# Tuning a minibinder against a carboxypeptidase regulatory-like domain

The target is a carboxypeptidase regulatory-like domain-containing protein from an unclassified Armatimonadota bacterium.

Target sequence: MAVLVAVFVAGCNSASTKGKWVMANQAIGSAADAPPEIISGMELELLNNGRFKMTGFPPLEGTYTDSNGILTLKPTEKRAPTYKLVWEKDRYRQEEPKLNAPTFWVRPPEPAPAKK

Starting binder: DEERLKKRKKKREEIIKEILKKYGLKEKNLLRQISGDNEWLKVIDPKKKKIKLTIHFYEEDEVDVYGDKPLPEEVKKKIEKKYGVKISSYKVN

Predicted structure:
């Protein structure tokens, strides 16, 4: 009997999506597999209630869905694009809107220990 | 329609160059997002790894500029007159 499918689905995901993400991209001229570098000024927060907040120029907010490794952000602002982010191992790759450099959303790095 | 879109694209590229020149920024640090008739550009300061400027093009003739300082009025009016666009410039904290 196919009990295996239920176990597979239960093991994977959804709590790991909520919370904060930051933008990172590959530097121009880096090797094709160079790790992306974090760009400050763009933070994404996925809330428990299905809404998101994105800081930036200008800030955006709206609703999100997360299905089959695809995170879709729909801003309330009508002139803003829908975002499509695709899960890849430990990060989201921004697929839409399409950017001219590989761009990702990653968990923020751990804060440095408190000042001394 | 195709001719109109080519003309619009060329106009936008020229506007981008003039705005970047005023902020001392280069096109090579430009992240470009296109969604239909709209185009959103984020310009990254490569030394600070920080977004310094965003330019939004809407429709045929609207431009919004978000930066750490507003475009000087002289530059704004020059671009608006030269290209027949309306620019809204905002300071972002």
């Amino acid at each position: 009997m196919a009990v295996l499918v239920a176990v597979f689905v239960a093991g994977c995901n959804s709590a790991s999506t909520k919370g904060k993400w930051v933008m990172a991209n590959q530097a121009i001229g880096s090797a094709a597999d160079a790790p992306p570098e974090i760009i400050s000024g763009m933070e994404l927060e996925l809330l428990n209630n299905g809404r998101f907040k994105m800081t930036g120029f200008p800030p955006l907010e709206g609703t999100y869905t997360d299905s089959n490794g695809i995170l879709t952000l729909k801003p309330t602002e009508k002139r803003a694009p829908t975002y499509k982010l695709v899960w890849e191992k430990d990060r989201y790759r921004q697929e839409e809107p399409k950017l001219n450099a590989p761009t990702f959303w990653v968990r923020p790095p751990e804060p440095a220990p408190a000042k001394k | 329609d195709e001719e109109r879109l080519k003309k619009r694209k060329k106009k936008r590229e020229e506007i981008i160059k003039e705005i970047l020149k005023k902020y001392g920024l280069k096109e090579k640090n430009l992240l470009r997002q296109i969604s239909g008739d709209n185009e959103w550009l984020k310009v990254i300061d490569p030394k600070k790894k920080k977004i310094k400027l965003t330019i939004h093009f809407y429709e045929e003739d609207e431009v919004d500029v978000y930066g750490d300082k507003p475009l000087p009025e002289e530059v704004k009016k020059k671009i608006e007159k030269k290209y027949g666009v309306k620019i809204s410039s905002y300071k972002v904290n």

Nothing here is measured: the structures are predicted, and the effect of each change is inferred from how a prediction model scores the interface.

## 1. L5K/K52R

The L5K/K52R mutant is level with the starting design by the score, so the start remains our baseline. Binder position 5, in the first helix, makes no lasting contact as leucine or lysine. Position 52, on strand 3, only grazes the target's F57 with either basic side chain, leaving the interface much as it was.

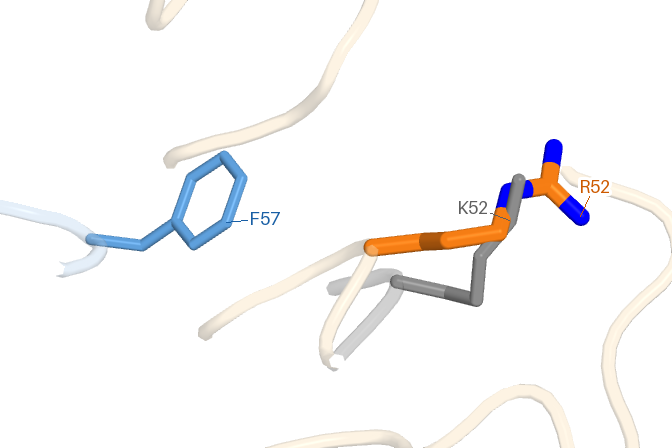
K52R beside the target's F57, with the old side chain in gray, the new one in orange and target residues in blue. Each close-up shows one of several predicted models, with close polar atoms joined by dashes; the text counts only contacts that most of the models share.

## 2. L31E/V92T

L31E/V92T is inferior by the score and is dropped. In the baseline, L31 on binder strand 1 brushes the target's M23, N25 and L99 to A101, while V92, near the binder's C terminus, rests on the target's F57. The mutant has no reliable predicted pose, so we cannot read its contacts. Putting polar groups on two largely greasy patches is a plausible cause.

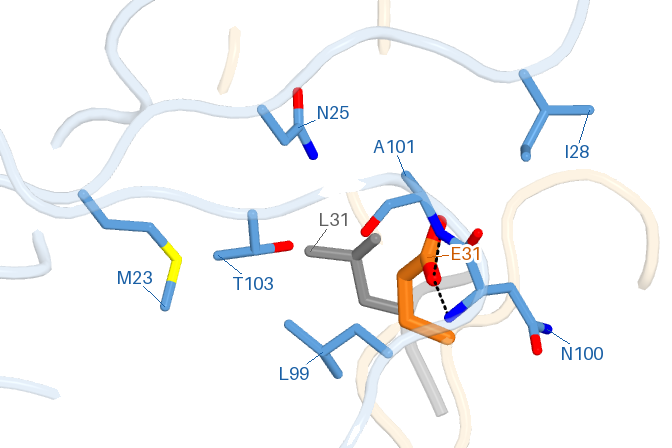
L31E among the target's M23, N25, I28, L99, N100 and A101.

## 3. K42F/H56Q

By the score, K42F/H56Q is far superior, and it becomes the baseline. On binder strand 2, K42 hardly reaches the target's M42, whereas phenylalanine packs against it, a natural pairing of an aromatic ring with methionine. On strand 3, glutamine settles onto the target's P58, which histidine only skims.

Strand 1 also engages more closely: the binder's Q33 gains a hydrogen bond to the target's Y83, and L31 and R32 lean on the target's L99 and N100. The two changes arrive together, so we cannot divide the credit.

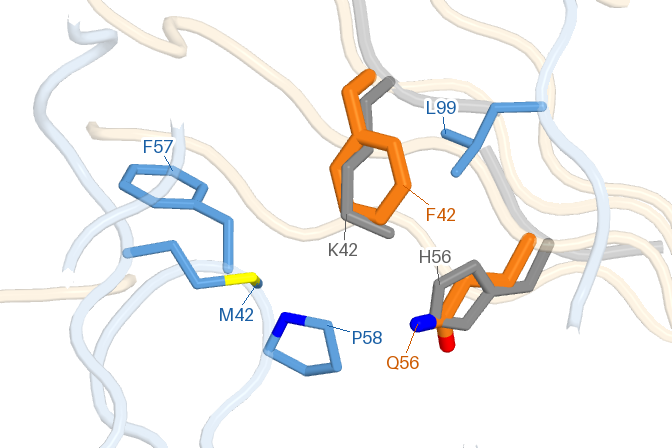
K42F and H56Q with the target's M42, F57, P58 and L99.

## 4. L30A/L41V

L30A/L41V scores as superior and is carried forward. Binder residue 30 keeps its backbone hydrogen bond to the target's N100, and residue 41 has no stable contact before or after. Elsewhere the binder gains packing on the target's S40 and M42, loses some on P58 and trades contacts on F57. These shifts do not clearly explain the gain; the smaller side chains may let the strands sit differently.

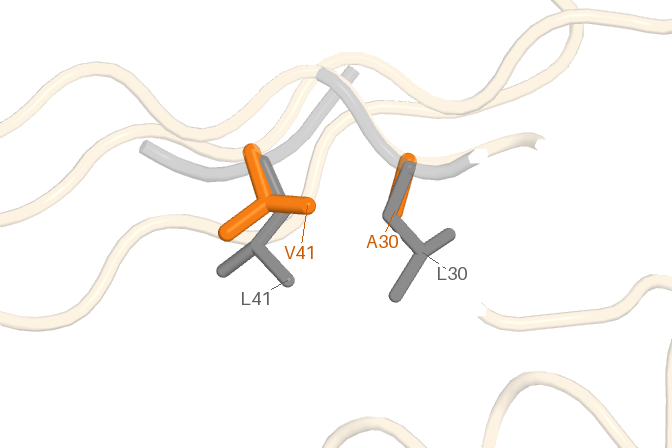
L30A and L41V, with no target residue near enough to show.

## 5. Q33I/K49G

The score rates Q33I/K49G far inferior, and the baseline stands. The binder's Q33 hydrogen-bonds to the target's Y83 and Q94; isoleucine keeps the packing on P97 and L99 but can make neither bond. On strand 3, glycine preserves the backbone pairing with the target's S40 but gives up K49's salt bridge to E37 and its packing on I39. Two polar anchors go at once, and either loss could matter.

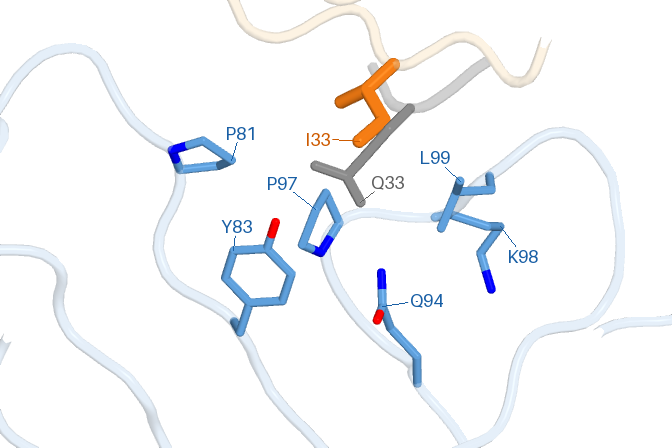
Q33I amid the target's P81, Y83, Q94, P97, K98 and L99.

## 6. Q33D/I44V

Q33D/I44V comes out far inferior by the score and is discarded. Aspartate is polar, but it is shorter than glutamine and charged. It loses the bonds to the target's Y83 and Q94 and packs only on P97. On binder strand 2, V44 still meets the target's I39, although F42 slips off the target's M42. With the previous mutant, this suggests that position 33 needs both glutamine's reach and its amide.

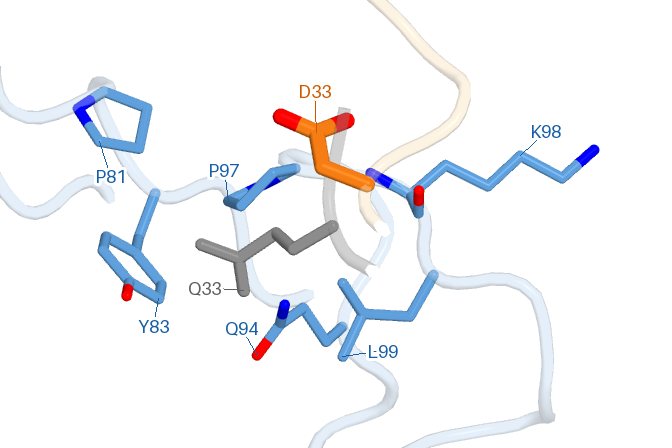
Q33D with the target's Y83, Q94, P97 and L99.

## 7. K28I/I34D

With K28I/I34D the design is far inferior by the score, so neither change stays. Binder loop position 28 is only in passing contact with the target's I28 either way. On strand 1, I34 shares a backbone hydrogen bond with the target's K98, which D34 loses, and the neighboring Q33 lets go of the target's Y83. Isoleucine favors an extended strand and aspartate does not, which may be how a side-chain change breaks a backbone bond.

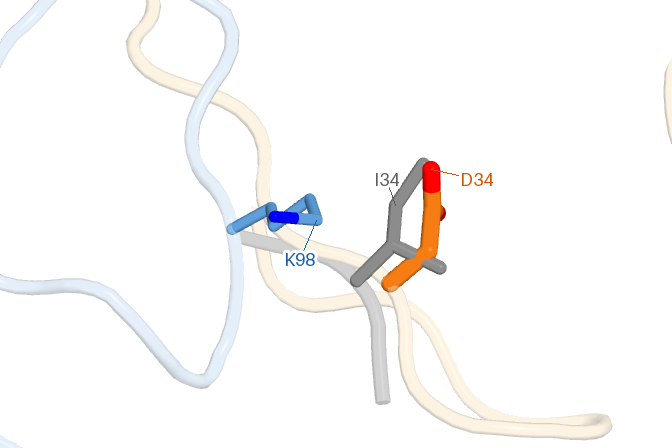
I34D next to the target's K98.

## 8. L31F/I34Q

L31F/I34Q is inferior to the baseline by the score and is set aside. The phenylalanine extends binder position 31's packing from the target's N25 to I28 and A101. Glutamine at 34, like aspartate, loses the backbone bond to the target's K98. Extra packing does not rescue this pair, and a β-branched residue at 34 again looks useful.

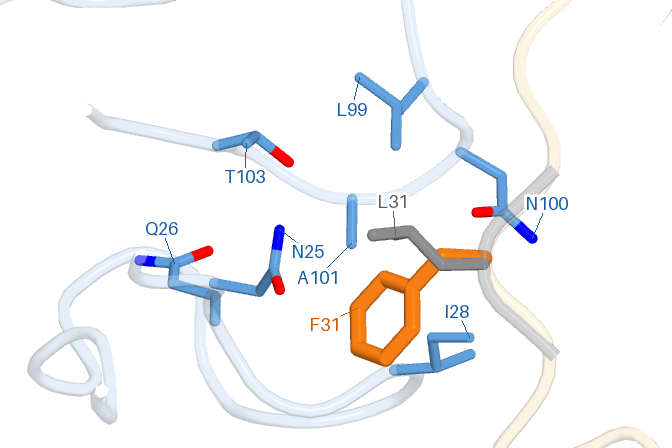
L31F near the target's N25, I28, L99, N100 and A101.

## 9. K48L/Q56L

The score finds K48L/Q56L superior, making it the new baseline. Binder loop position 48 goes from skimming the target's S40 to no persistent contact. At 56, where glutamine has by now drifted to the edge of the target's F57 and P58, leucine packs on P58, and the binder's W40 regains that proline too.

The binder's T54 loses a hydrogen bond to the target's F57 backbone, and Y66 leaves P58. Leucine on a nonpolar proline ring is the likelier source of the gain, though it is not tested alone.

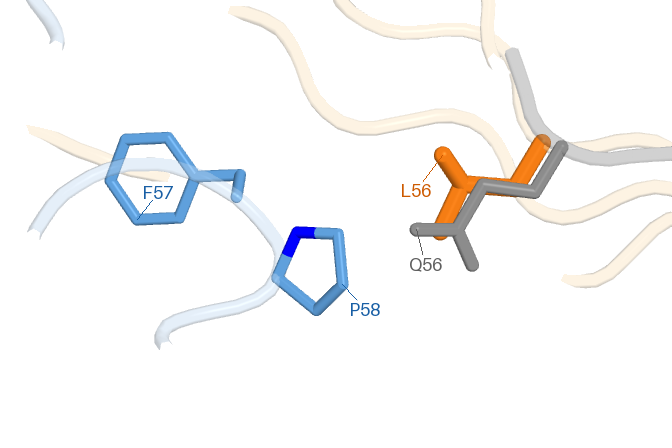
Q56L against the target's F57 and P58.

## 10. F42I/L56Y

F42I/L56Y proves far inferior by the score and is not kept. Isoleucine at binder position 42 no longer holds the target's M42, while tyrosine at 56 still packs on the target's P58. Farther away, strand 1 loses its bonds to the target's Y83, Q94 and K98. Removing one ring and adding another may shift the whole sheet.

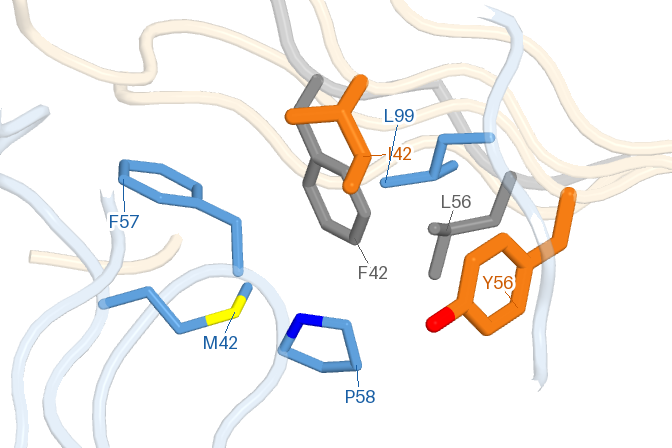
L56Y and F42I with the target's M42, F57, P58 and L99.

## 11. R32Q/L56F

For R32Q/L56F the score is far inferior, leaving the baseline in place. Glutamine at binder position 32 keeps the backbone bonds to the target's N100 but lacks arginine's packing there. F56 covers the target's F57 as well as P58, yet the binder's W40 loses P58 and I34 loses its bond to the target's K98. A ring at 56 may crowd the tryptophan.

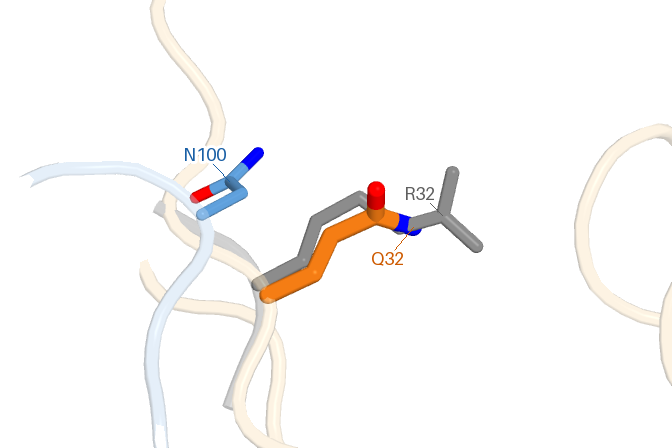
R32Q beside the target's N100.

## 12. L31F/R32N

L31F/R32N ranks as inferior by the score and is dropped. Binder residue 31 moves from the target's N25 and I28 to M23, L99 and A101. N32 swaps packing on the target's N100 for another hydrogen bond, while the binder's A30 loses its own bond to N100. The contacts are mostly rearranged and offer no clear cause, though neither mutant containing F31 has helped.

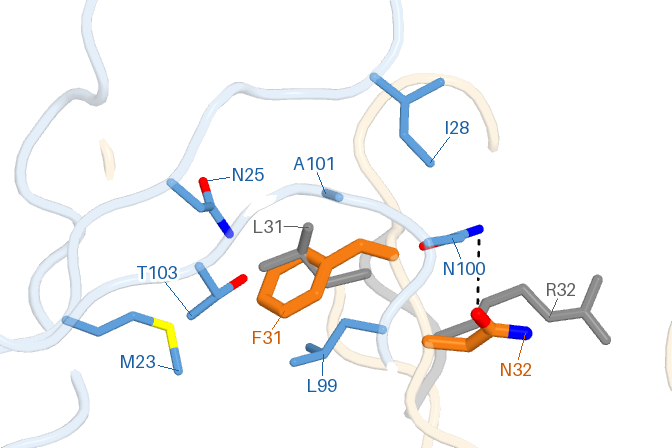
L31F and R32N with the target's M23, N25, I28, L99, N100 and A101.

## 13. A30Y/L56F

By the score, A30Y/L56F is far inferior, and we keep the baseline. Tyrosine at binder position 30 loses the backbone bond to the target's N100 and only brushes that residue and I28. This time F56 leaves the target's P58 and merely grazes R79. All three mutants with tyrosine or phenylalanine at 56 fall steeply and lose the bond to the target's K98, which implicates ring bulk, although each carries a second change.

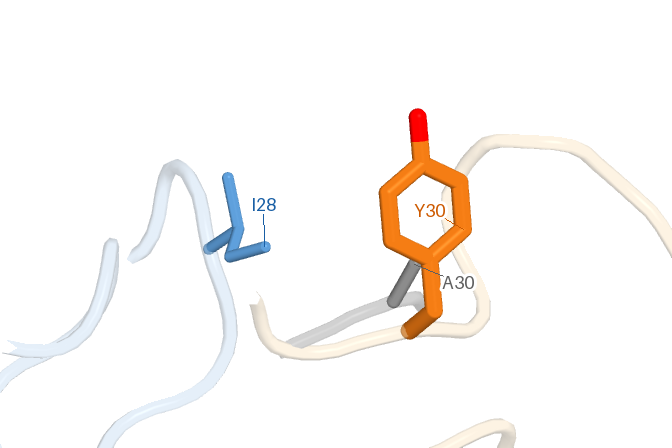
A30Y near the target's I28.

## 14. W40H/T54V

W40H/T54V gives an inferior score and is not adopted. On binder strand 2, W40 spans the target's P58, L60, A80 and P81, whereas the smaller, more polar histidine just reaches R79 and P81. V54, on strand 3, packs on the target's F57 as threonine does. The uncovered hydrophobic patch is therefore the more probable cost.

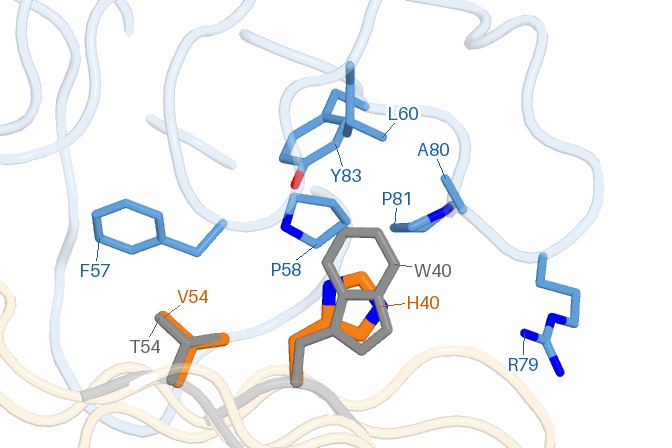
W40H and T54V with the target's F57, P58, L60, R79, A80 and P81.

## 15. R32V/Y66G

The score hardly separates R32V/Y66G from the baseline, which stays. Valine, a good strand former, retains the backbone bonds and packing of binder position 32 on the target's N100, so arginine's charge seems dispensable. Glycine on strand 4 gives up Y66's packing on the target's F57, but the binder's L56, D64 and Y90 pick up that ring and may compensate.

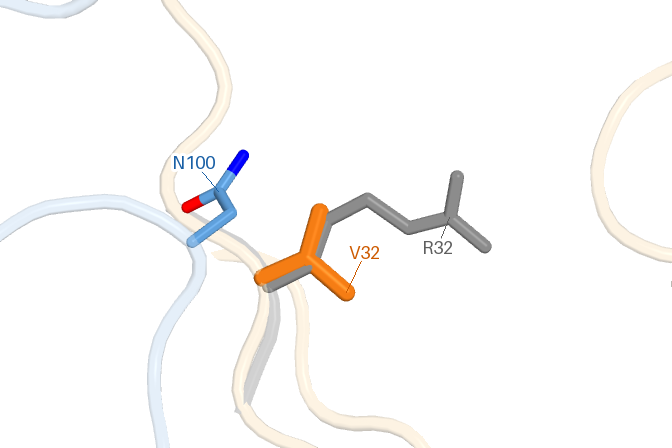
R32V alongside the target's N100.

## 16. N38Y/V92T

N38Y/V92T turns out inferior by the score and is discarded. Tyrosine on binder strand 2 packs on the target's R79, which asparagine barely meets, and T92 still lies on the target's F57. The contacts do not account for the decline. V92T appears in two inferior mutants, so a hydroxyl beside that ring may be unwelcome.

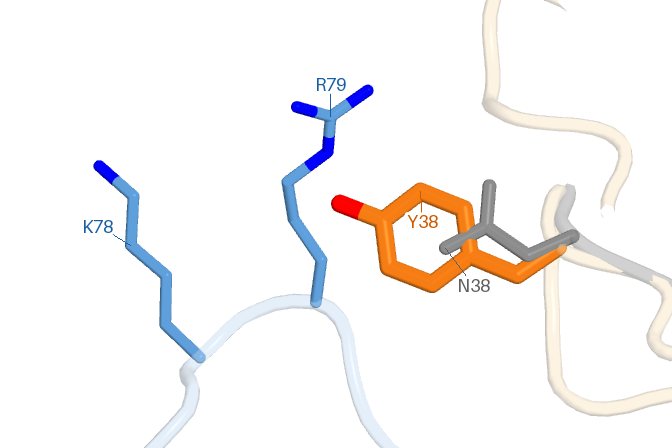
N38Y by the target's K78 and R79.

## 17. W40Y/E62Q

The score places W40Y/E62Q as inferior, so the baseline holds. Tyrosine at binder position 40 covers the target's A80 and P81 but misses P58 and L60. On strand 4, neutral Q62 forfeits the salt bridge that E62 makes with the target's R79. Either loss could contribute, as could the missing backbone bond to the target's K98.

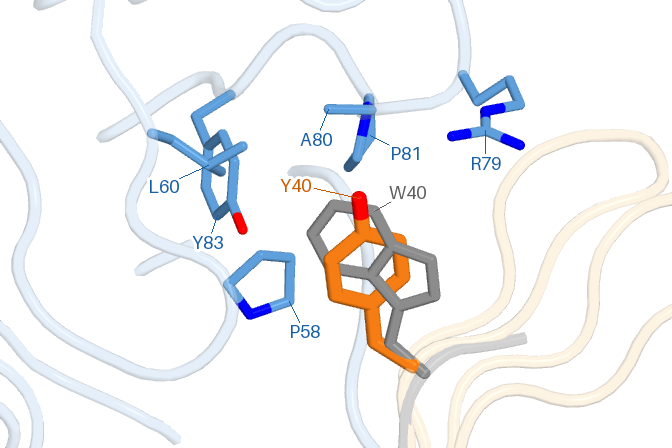
W40Y with the target's P58, L60, R79, A80 and P81.

## 18. R32V/W40F

R32V/W40F is inferior by the score and is left behind. The binder's V32 again keeps its contacts with the target's N100. F40, like tyrosine, holds the target's A80 and P81 without reaching P58 or L60, and the bond to K98 lapses again. Since R32V was tolerated in mutant 15, suspicion falls on position 40, where a single ring appears too small.

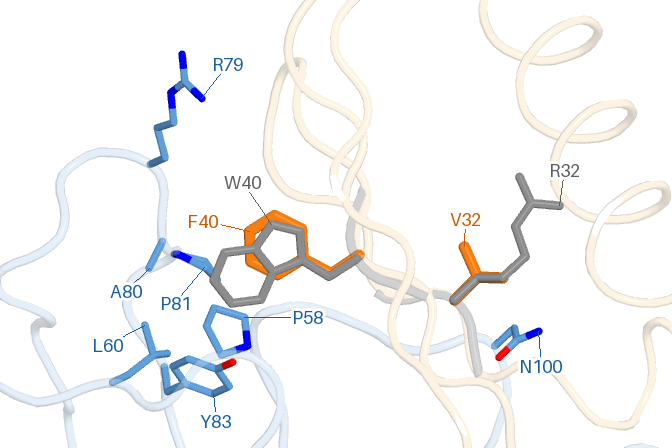
W40F and R32V with the target's P58, L60, A80, P81 and N100.

## 19. A30I/W40T

A30I/W40T is far inferior by the score and is not retained. The binder's I30 keeps the backbone bond to the target's N100, though L31 shifts from the target's I28 to L99. Threonine at 40 makes no lasting contact at all. The smallest replacement for tryptophan accompanies the largest drop of the four, consistent with a need to cover this patch, although I30 may add to the cost.

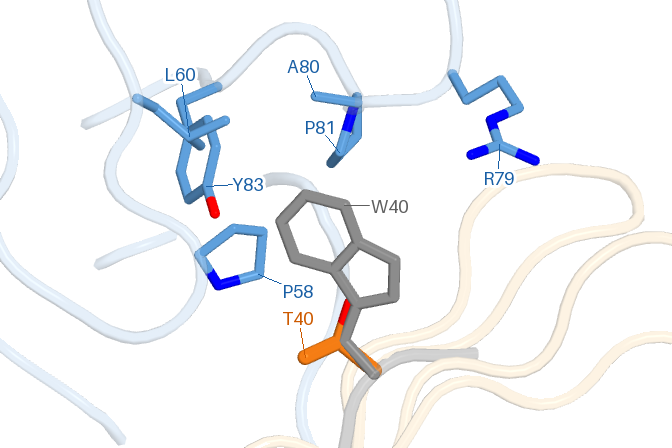
W40T with the target's P58, L60, R79, A80 and P81.

## What the target wants

The best design is mutant 9, which carries L30A, L41V, K42F, K48L and H56L relative to the start. It is far superior to the start by the score, and its interface is predicted with confidence.

Final binder: DEERLKKRKKKREEIIKEILKKYGLKEKNALRQISGDNEWVFVIDPKLKKIKLTILFYEEDEVDVYGDKPLPEEVKKKIEKKYGVKISSYKVN

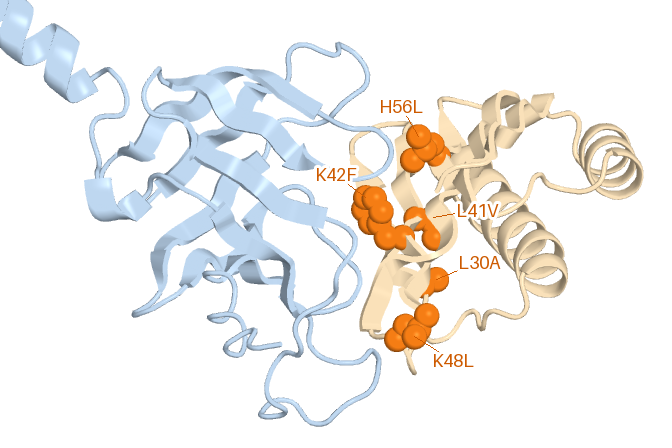
The final complex, with the target in pale blue, the binder in pale orange and the side chains that differ from the start as orange spheres.

The predictions favor a binder sheet held by backbone hydrogen bonds in two places: strand 1 against the target's K98 and N100, and strand 3 against its S40. On strand 1, they favor a small residue at 30, leucine at 31, a β-branched isoleucine at 34 and glutamine at 33 to reach the target's Y83 and Q94. Position 32 appears to accept arginine or valine.

Between those anchors, the favored side chains are hydrophobic and matched in size to their sites. The binder's W40 spans the target's P58, L60, A80 and P81, F42 sits on M42, and L56 sits on P58. The binder's I44 and I51 cover the target's I39, while T54, Y66 and V92 gather on F57, where Y66 seems replaceable. Salt bridges from the binder's K49 and E62 to the target's E37 and R79 look worth keeping.

The predictions argue against shrinking W40, replacing Q33 or F42, putting large aromatic rings at 30 or 56, and introducing polar side chains at 31, 34 or 92. Because every mutant pairs two changes, these preferences are best supported where a pattern recurs, as at binder positions 33, 34, 40 and 56.